The target was a DUF7344 domain-containing protein from Haloarculaceae, possibly a single domain of it: MTISQTTTTNRDLGDAFDILGSYRRRLVLARASGADEAVPIGRLATELAAAEAEKPETAVTTSERDRNKIRLHHADIPALAAAGLVRYDPQRRLVSAGELPLEGEEWLEMPVVEALEAWNGR

The starting minibinder had 66 residues: SEEEKREEIKRIVREAKEVVRETAKELREEYKKEGVSKRASEVYLYIFQKLALDILKKEVEKVLNQ

A model of the two together, with the target as the first chain:
């Protein structure tokens, strides 16, 4: 990090980087976002194991699937849900699409930011 | 004062824009190394920019409401 901002801002940007820099989390996000219905965590675990190992789902062992279920439940899905990118029902173990964050140009429409940039003489 | 808030917001925005740009560059380079398609990379970078914008908005609101 080259910025001297508050610790909170740097941590939050780091969280976003960790999500979108993670192959695992991008696969989960894509699968949940593309599904018409909520996806069971066991289904995701099999798909993730197969994708990471570059092998067919039929070659995924029970041990691989169970290990991925643990990581999904305790780490990957909570990180995605905290960012609003997926929704998780932990009792039913179902993952569904979340919402994208605010509109992309909203910060450009903040009156204070625009006024301050104009004050600087552009 | 209100003037002090404006100066702090300008600093926060300027510094955040630089961090976001550098982070997006790092993500793009990582995607290239992984073989992520150009189309998929742009979608992921768009999502990153949206998350970063939400973070920045929240930080600016904190200063405005002090």
């Amino acid at each position: 990090m080259t910025i001297s901002q508050t610790t909170t801002t740097n941590r939050d940007l780091g969280d976003a980087f960790d999500i979108l820099g993670s192959y695992r989390r991008r696969l989960v996000l894509a699968r949940a976002s593309g599904a018409d219905e909520a996806v069971p965590i066991g289904r995701l675990a099999t798909e993730l194991a197969a994708a990471e190992a570059e092998k067919p789902e039929t070659a995924v062992t029970t041990s691989e699937r169970d290990r991925n279920k643990i990581r999904l439940h305790h780490a990957d899905i909570p990180a995605l849900a905290a960012a609003g990118l997926v929704r998780y029902d932990p009792q039913r173990r179902l993952v569904s699409a979340g919402e994208l964050p605010l509109e992309g140009e909203e910060w450009l429409e903040m009156p204070v930011v625009e006024a301050l940039e104009a004050w600087n003489g552009r | 004062s209100e003037e002090e808030k404006r100066e702090e917001i300008k600093r926060i925005v300027r510094e955040a824009k630089e961090v976001v740009r550098e982070t997006a560059k790092e993500l793009r380079e990582e995607y290239k190394k992984e073989g992520v398609s150009k189309r998929a990379s742009e979608v992921y970078l768009y999502i990153f920019q949206k998350l970063a914008l939400d973070i920045l908005k929240k930080e600016v609101e904190k200063v405005l409401n002090q």

The site was largely helical. It included the target's polar Gln5, Thr9 and Asn10, the nonpolar Leu13, Ala16, Phe17 and Leu20, and the charged Arg26, along with Trp107, Trp119 and the loop residues Pro101 and Leu102. All structures and binding changes described here were computed, and none was measured in the laboratory. The starting binder, two helices joined by a loop, could not be placed on the target with confidence. It served as the first baseline, the best design so far, on which swaps were made.

The first design carried Y44L in the binder's second helix, where Tyr44 had no assignable partner. It was predicted to underperform the baseline. Leucine kept the position nonpolar while giving up the aromatic ring, but the pose remained too uncertain to explain the loss.

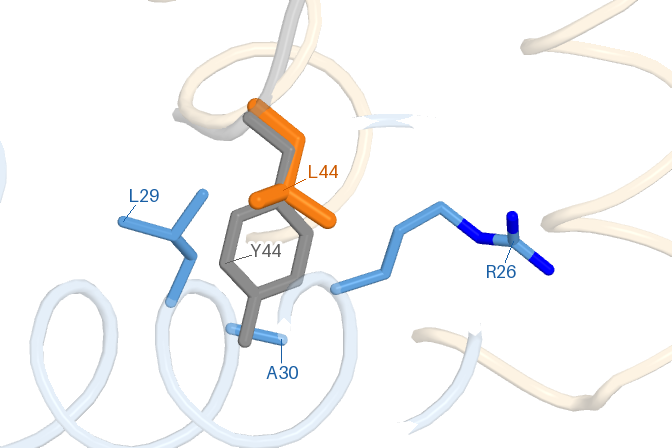
Y44L is shown near target Arg26, Leu29 and Ala30, with the old binder laid onto the new pose, the old side chain gray, the new one orange and target residues blue. In every panel, a dashed line is a polar contact in that particular model; the text counts only contacts that most of the models share.

V19F+I47W+K50F put aromatic rings on both helices, at positions with no established contacts. The sequence containing these swaps was predicted to bind more loosely. No reliable pose emerged, and the effects of the three could not be separated.

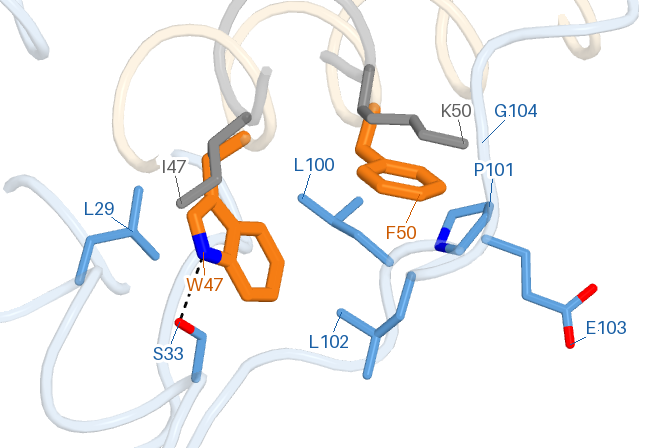
I47W and K50F are shown with target Leu29 and the stretch from Leu100 to Gly104.

Y31R exchanged a first-helix tyrosine, whose partners were unknown, for a flexible, positively charged arginine. In the model, this binder engaged the target less tightly than the baseline did. Its placement was still doubtful.

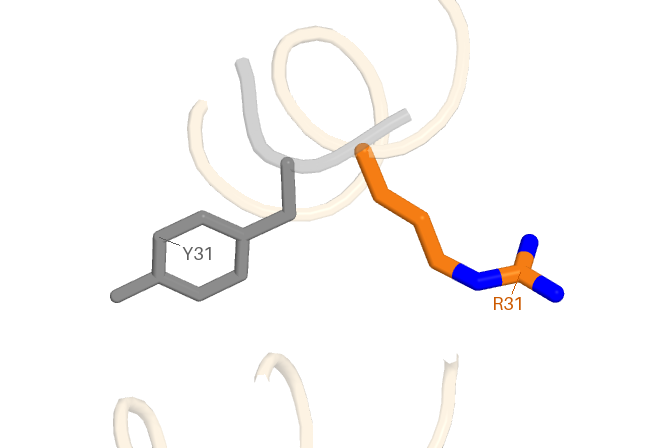
Y31R is shown with the old binder laid onto the new pose and no target residue near enough to draw.

E15V replaced a glutamate on the same helix, also without defined contacts, with a small nonpolar residue. With this swap, the predicted hold on the target loosened. Valine is a poorer helix former than glutamate, although no dependable pose was available to suggest a cause.

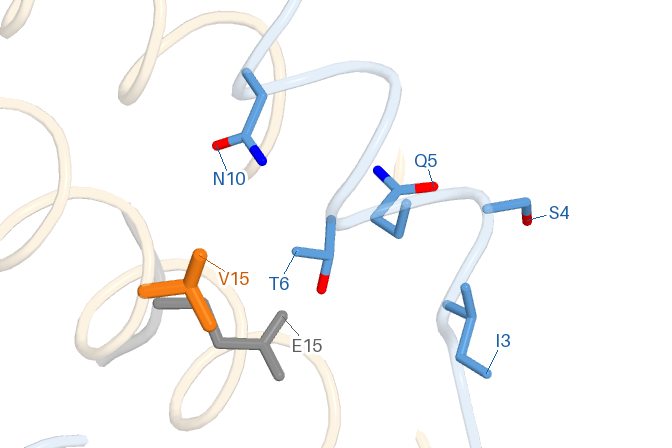
E15V is shown with target Gln5, Thr6 and Asn10.

K57A trimmed a second-helix lysine of unknown role to alanine. The design was predicted to perform much like the baseline. Removing the charge did not settle the pose, and the swap was not kept.

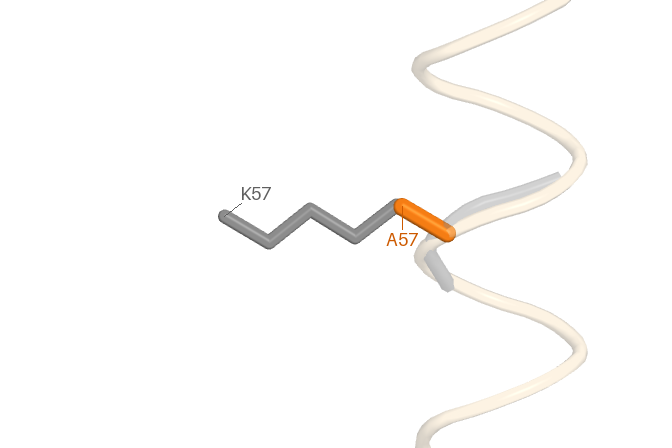
K57A is shown with the old binder overlaid on the new pose and no target residue in drawing range.

A16L+K17L+Y44E added two leucines to the first helix and an acid to the second, replacing residues with no trustworthy contacts. This sequence was expected to bind more loosely than the baseline. The complex stayed unresolved, so the cause was unclear.

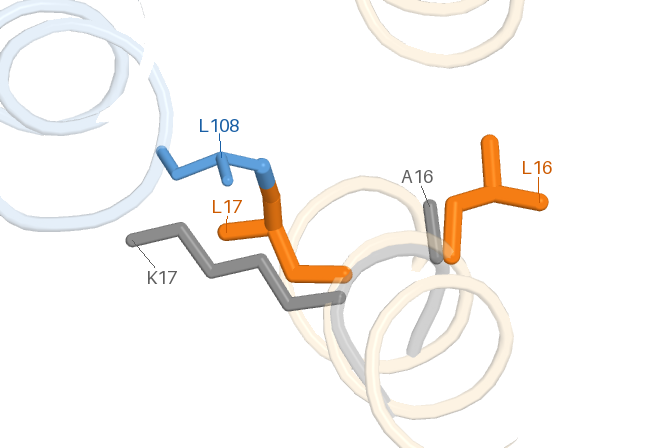
A16L and K17L are shown near target Leu108, with the old binder laid onto the new pose.

L27I moved a side-chain branch closer to the backbone of the first helix, where Leu27 had no defined partner. The binder bearing it was predicted to engage the target less tightly. Isoleucine's lower helix preference may have mattered, but there was no firm pose to inspect.

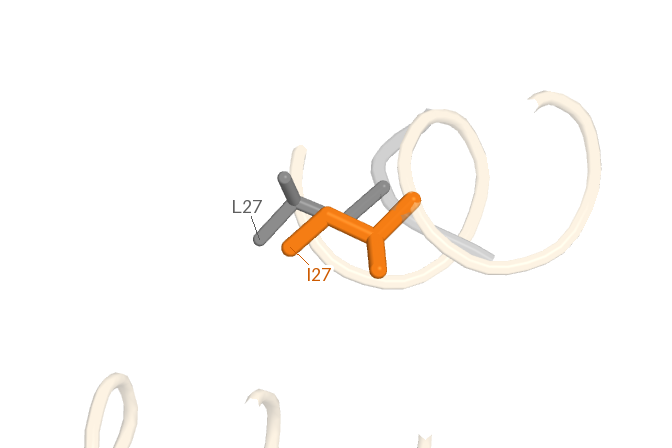
L27I is shown with the old binder superposed on the new pose and no target residue close enough to include.

Y31L+E34W+E59L removed a tyrosine and an acid from the first helix and another acid from the second, none with known contacts. The modelled hold loosened. Adding nonpolar surface in this way did not give the binder a definite place on the target.

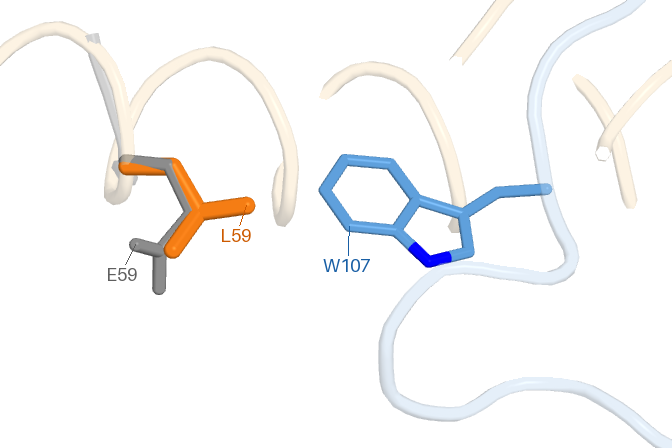
E59L is shown near target Trp107, with the old binder laid onto the new pose.

F48N substituted a small polar amide for a second-helix phenylalanine whose contacts were likewise undetermined. The design was computed to underperform the baseline, which was still the starting sequence. Loss of hydrophobic packing was a plausible reason, though the pose was again uncertain.

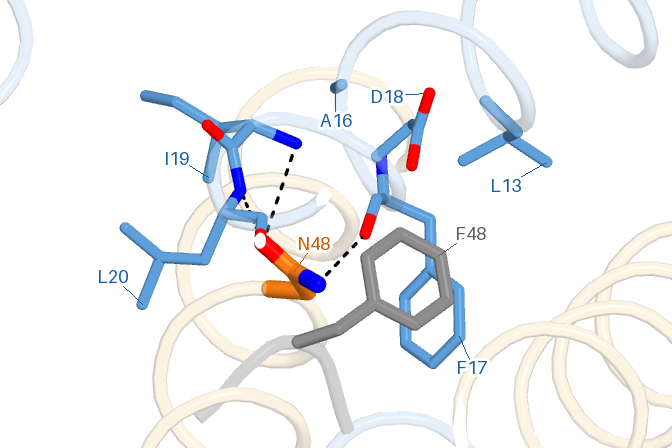
F48N is shown with target Leu13, Ala16, Phe17 and Leu20.

E30R reversed the charge of a residue late in the first helix that had no assignable partner. The sequence containing it was predicted to bind more tightly and became the baseline. A confident pose now appeared, in which binder Arg30 lay against target Phe17 and hydrogen-bonded to the backbone of target Gly21. Arginine can both cover a ring and donate hydrogen bonds from the tip of its long side chain, a combination that probably helped locate the helix.

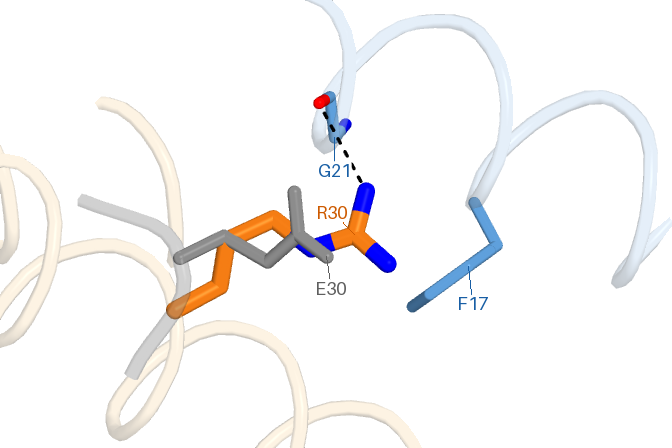
E30R is shown with target Phe17 and Gly21.

E34R made the same reversal one turn along, where binder Glu34 formed a salt bridge with target Arg26. This binder was predicted to engage the target far less tightly than the baseline did. The pose became uncertain again, most likely because an attractive pair had been replaced by two positive charges. The same substitution thus had opposite effects at positions facing different partners.

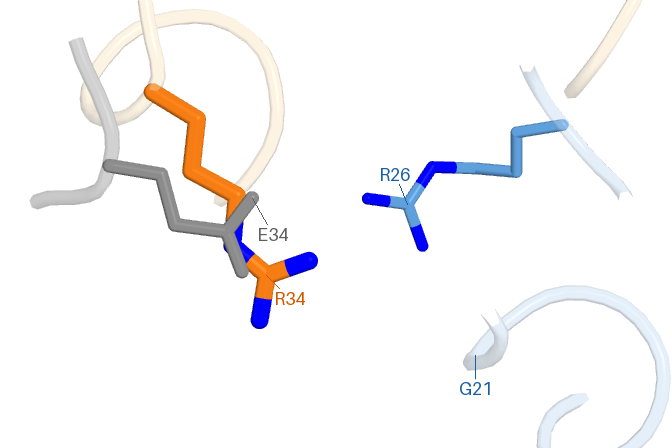
E34R is shown with target Gly21 and Arg26.

T23G removed the side chain of binder Thr23, which rested on target Phe17 from the first helix. The predicted hold tightened greatly, and the swap joined E30R in the baseline. Gly23 only grazed Phe17, but the binder shifted and its Phe48 gained contact with that ring. Glycine usually destabilizes a helix, so the benefit probably came from making room for a better fit around the target's phenylalanine.

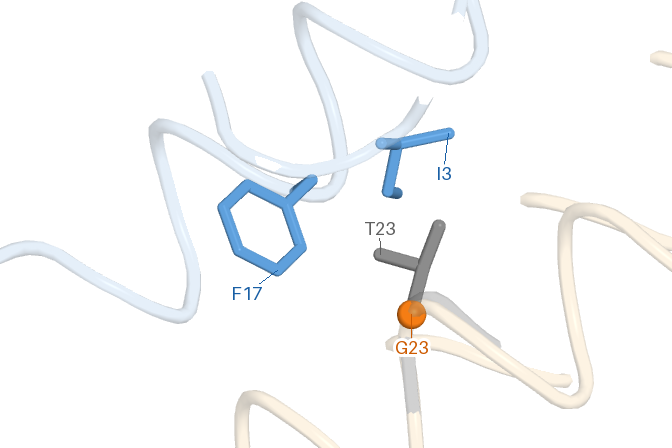
T23G is shown with target Ile3 and Phe17, with the old binder laid onto the new pose.

Y46L+L51I+I55A altered the second helix. Binder Tyr46 had touched target Leu102; binder Leu51 had nestled among target Ala16, Ala83, Leu85 and Pro101; and binder Ile55 had met target Asp12 and Leu13. The design was predicted to underperform the baseline by a wide margin. Leu46 found no lasting partner, Ile51 kept only Ala16, and Ala55 kept only Asp12. In the shifted pose, binder Val20 and Ala52 reached target Leu13 and binder Ile47 reached target Pro101, apparently too little to repay the packing lost across the three swaps.

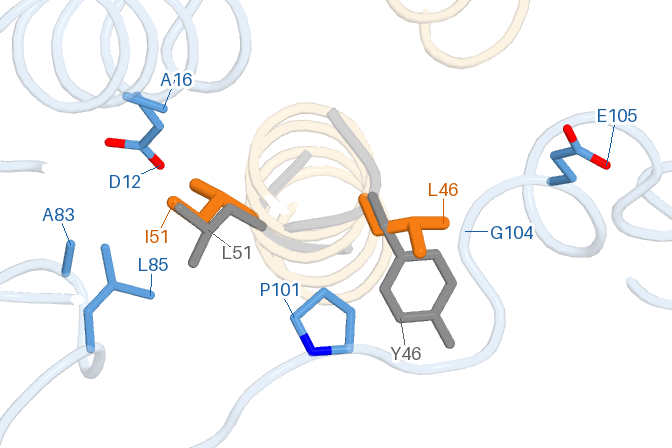
L51I and Y46L are shown with target Ala16, Ala83, Leu85 and Pro101, with the old binder overlaid on the new pose.

R6K+Y44F+E59N changed both helices. Binder Arg6, in the first, had no steady contact, while in the second Tyr44 lay against target Leu20 and Arg26, and Glu59 touched and hydrogen-bonded to target Thr9. This sequence was predicted to bind more tightly, and all three swaps entered the baseline. Phe44 kept the tyrosine's partners and added target Trp119, while Asn59 hydrogen-bonded to target Gln5 and still touched Thr9. Lys6 remained unengaged, but a shift in pose brought binder Ile12 onto target Gln5, Thr6 and Thr9. A ring without a hydroxyl may have suited the neighboring tryptophan, although no single swap could be credited.

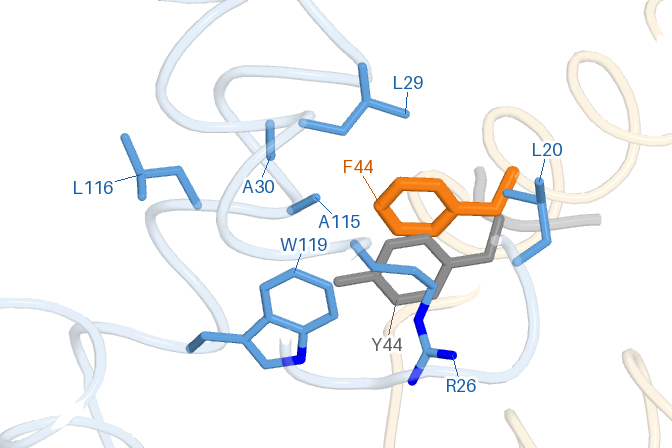
Y44F is shown with target Leu20, Arg26, Leu29 and Trp119.

E15R reversed the charge of a first-helix residue that hydrogen-bonded to target Asn10. In the model, the binder engaged the target about as tightly as the baseline did, and the swap was not kept. Arg15 retained a hydrogen bond to Asn10 and also packed against it, while binder Val20 lost contact with target Leu13. An asparagine amide can both donate and accept hydrogen bonds, which may explain why either charge served.

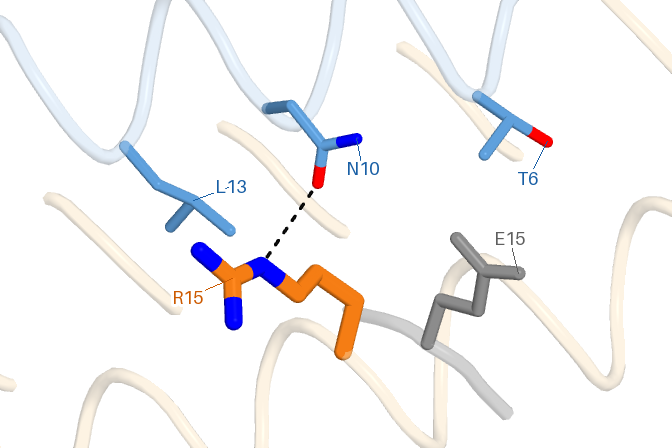
E15R is shown with target Thr6, Asn10 and Leu13.

R11S+E34D+G35E changed the first helix and the loop. Binder Arg11 had brushed target Thr6, binder Glu34 had paired with target Arg26, and Gly35 in the binder's loop had no stable partner. The predicted hold loosened sharply. Ser11 and Glu35 made no steady contacts, and Asp34 lost the salt bridge, merely grazing target Tyr23. As the pose moved, binder Tyr31 gained a hydrogen bond to target Arg26 and binder Val36 met target Tyr23 and Leu27. However, binder Glu26 and Arg30 came off target Phe17, and binder Val20 came off target Leu13. Aspartate may have been too short for the salt bridge, though losing the flexible loop glycine could also have contributed.

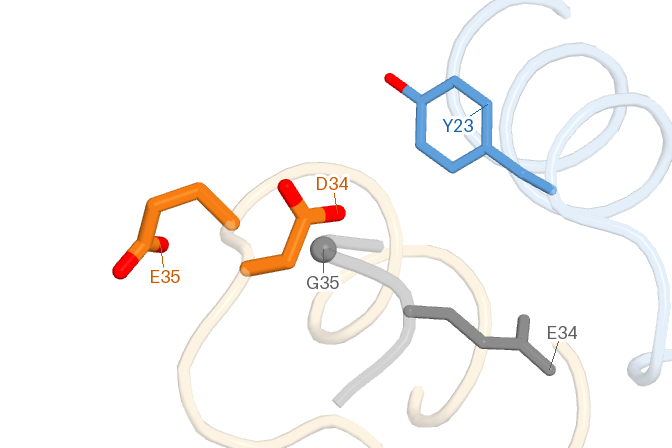
E34D and G35E are shown near target Tyr23, with the old binder laid onto the new pose.

I47E placed an acid in the second helix where isoleucine had packed against target Leu20 and Pro101. The design was predicted to fall far below the baseline and could no longer be placed reliably. These nonpolar neighbors probably offered a carboxylate nothing to replace the water it would have to shed.

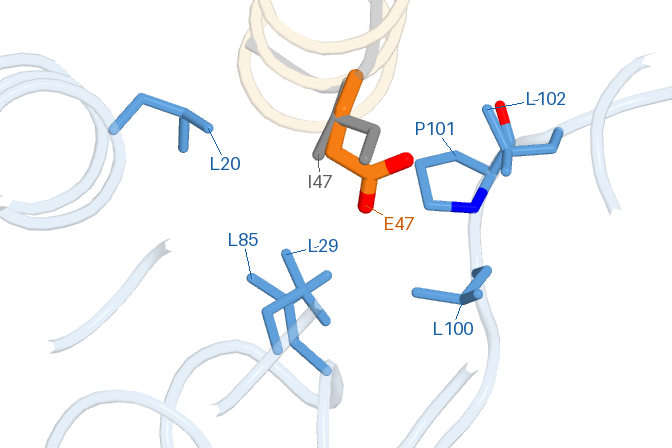
I47E is shown with target Leu20, Leu85 and Pro101, with the variant laid onto the earlier pose.

R11F put an aromatic ring on the first helix where arginine had lightly touched target Thr6. The sequence was predicted to bind with essentially unchanged tightness, so the baseline stood. Phe11 did pack against Thr6, but covering a small polar residue seemed to be worth little.

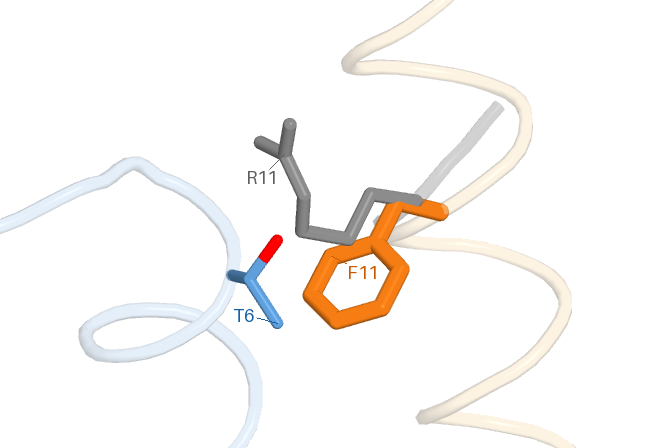
R11F is shown with target Thr6.

Y31P+V43S+F48Y changed three contacting residues. In the binder's first helix, Tyr31 lay against target Leu20 and Arg26 and hydrogen-bonded to the Leu20 backbone. In the second, Val43 touched target Trp107, and Phe48 covered target Ala16, Phe17 and Leu20. The binder bearing these swaps was predicted to engage the target far less tightly, and its pose became unreliable. Proline could have distorted the helix, and the two new hydroxyls could have been poorly accommodated on nonpolar surfaces, but these effects were not separated.

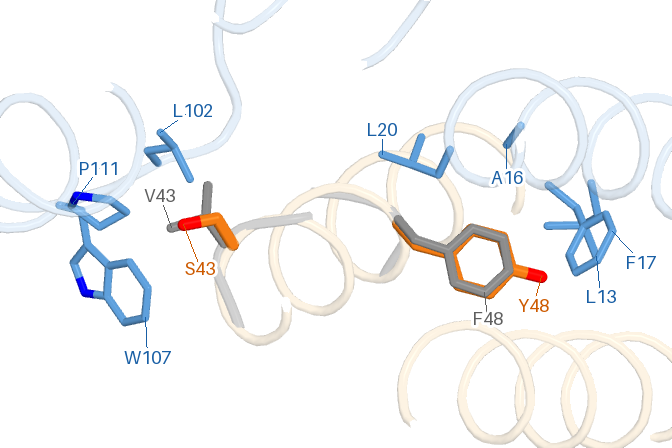
F48Y and V43S are shown with target Ala16, Phe17, Leu20 and Trp107, with the variant laid onto the earlier pose.

The best design overall carried R6K+T23G+E30R+Y44F+E59N, had a confidently modelled interface, and was predicted to bind far better than the start: SEEEKKEEIKRIVREAKEVVREGAKELRERYKKEGVSKRASEVFLYIFQKLALDILKKNVEKVLNQ

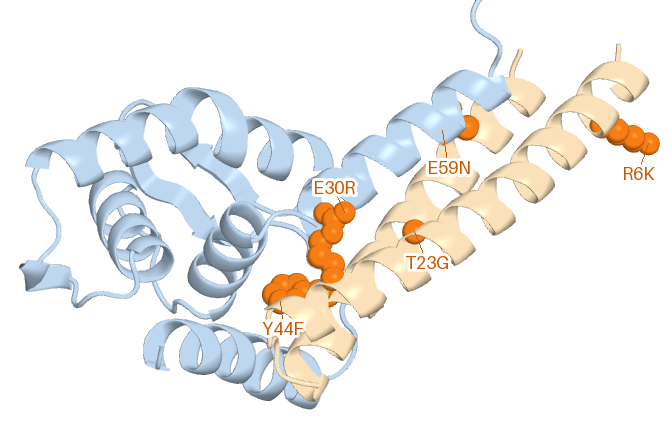
The final complex is shown with the target pale blue, the binder pale orange and the side chains that differ from the start as orange spheres.

The predictions favored a binder that covered target Leu13, Ala16, Phe17 and Leu20 and the nearby loops with a closely fitted nonpolar face. On the binder, that face comprised aromatic residues at 31, 44, 46 and 48 and aliphatic ones at 19, 20, 27, 43, 47, 51 and 55. Glycine at binder position 23 appeared to leave useful room for target Phe17. Around this core, the favored polar residues were binder Arg30, reaching target Phe17 and the Gly21 backbone, and binder Glu34, paired with target Arg26. Binder position 15 accepted either glutamate or arginine opposite target Asn10, while Phe44 and Asn59 were supported only as part of a combined swap.

The predictions disfavored a positive charge at binder position 34 and an acid at 47. They also went against combinations that shortened Glu34 while altering the loop, trimmed and reshaped the second helix's packing residues, or brought proline and hydroxyl groups into the contact face. Extra hydrophobic bulk brought no predicted gain where it was tried, which suggested that matching each side chain to its partner mattered more than adding nonpolar surface.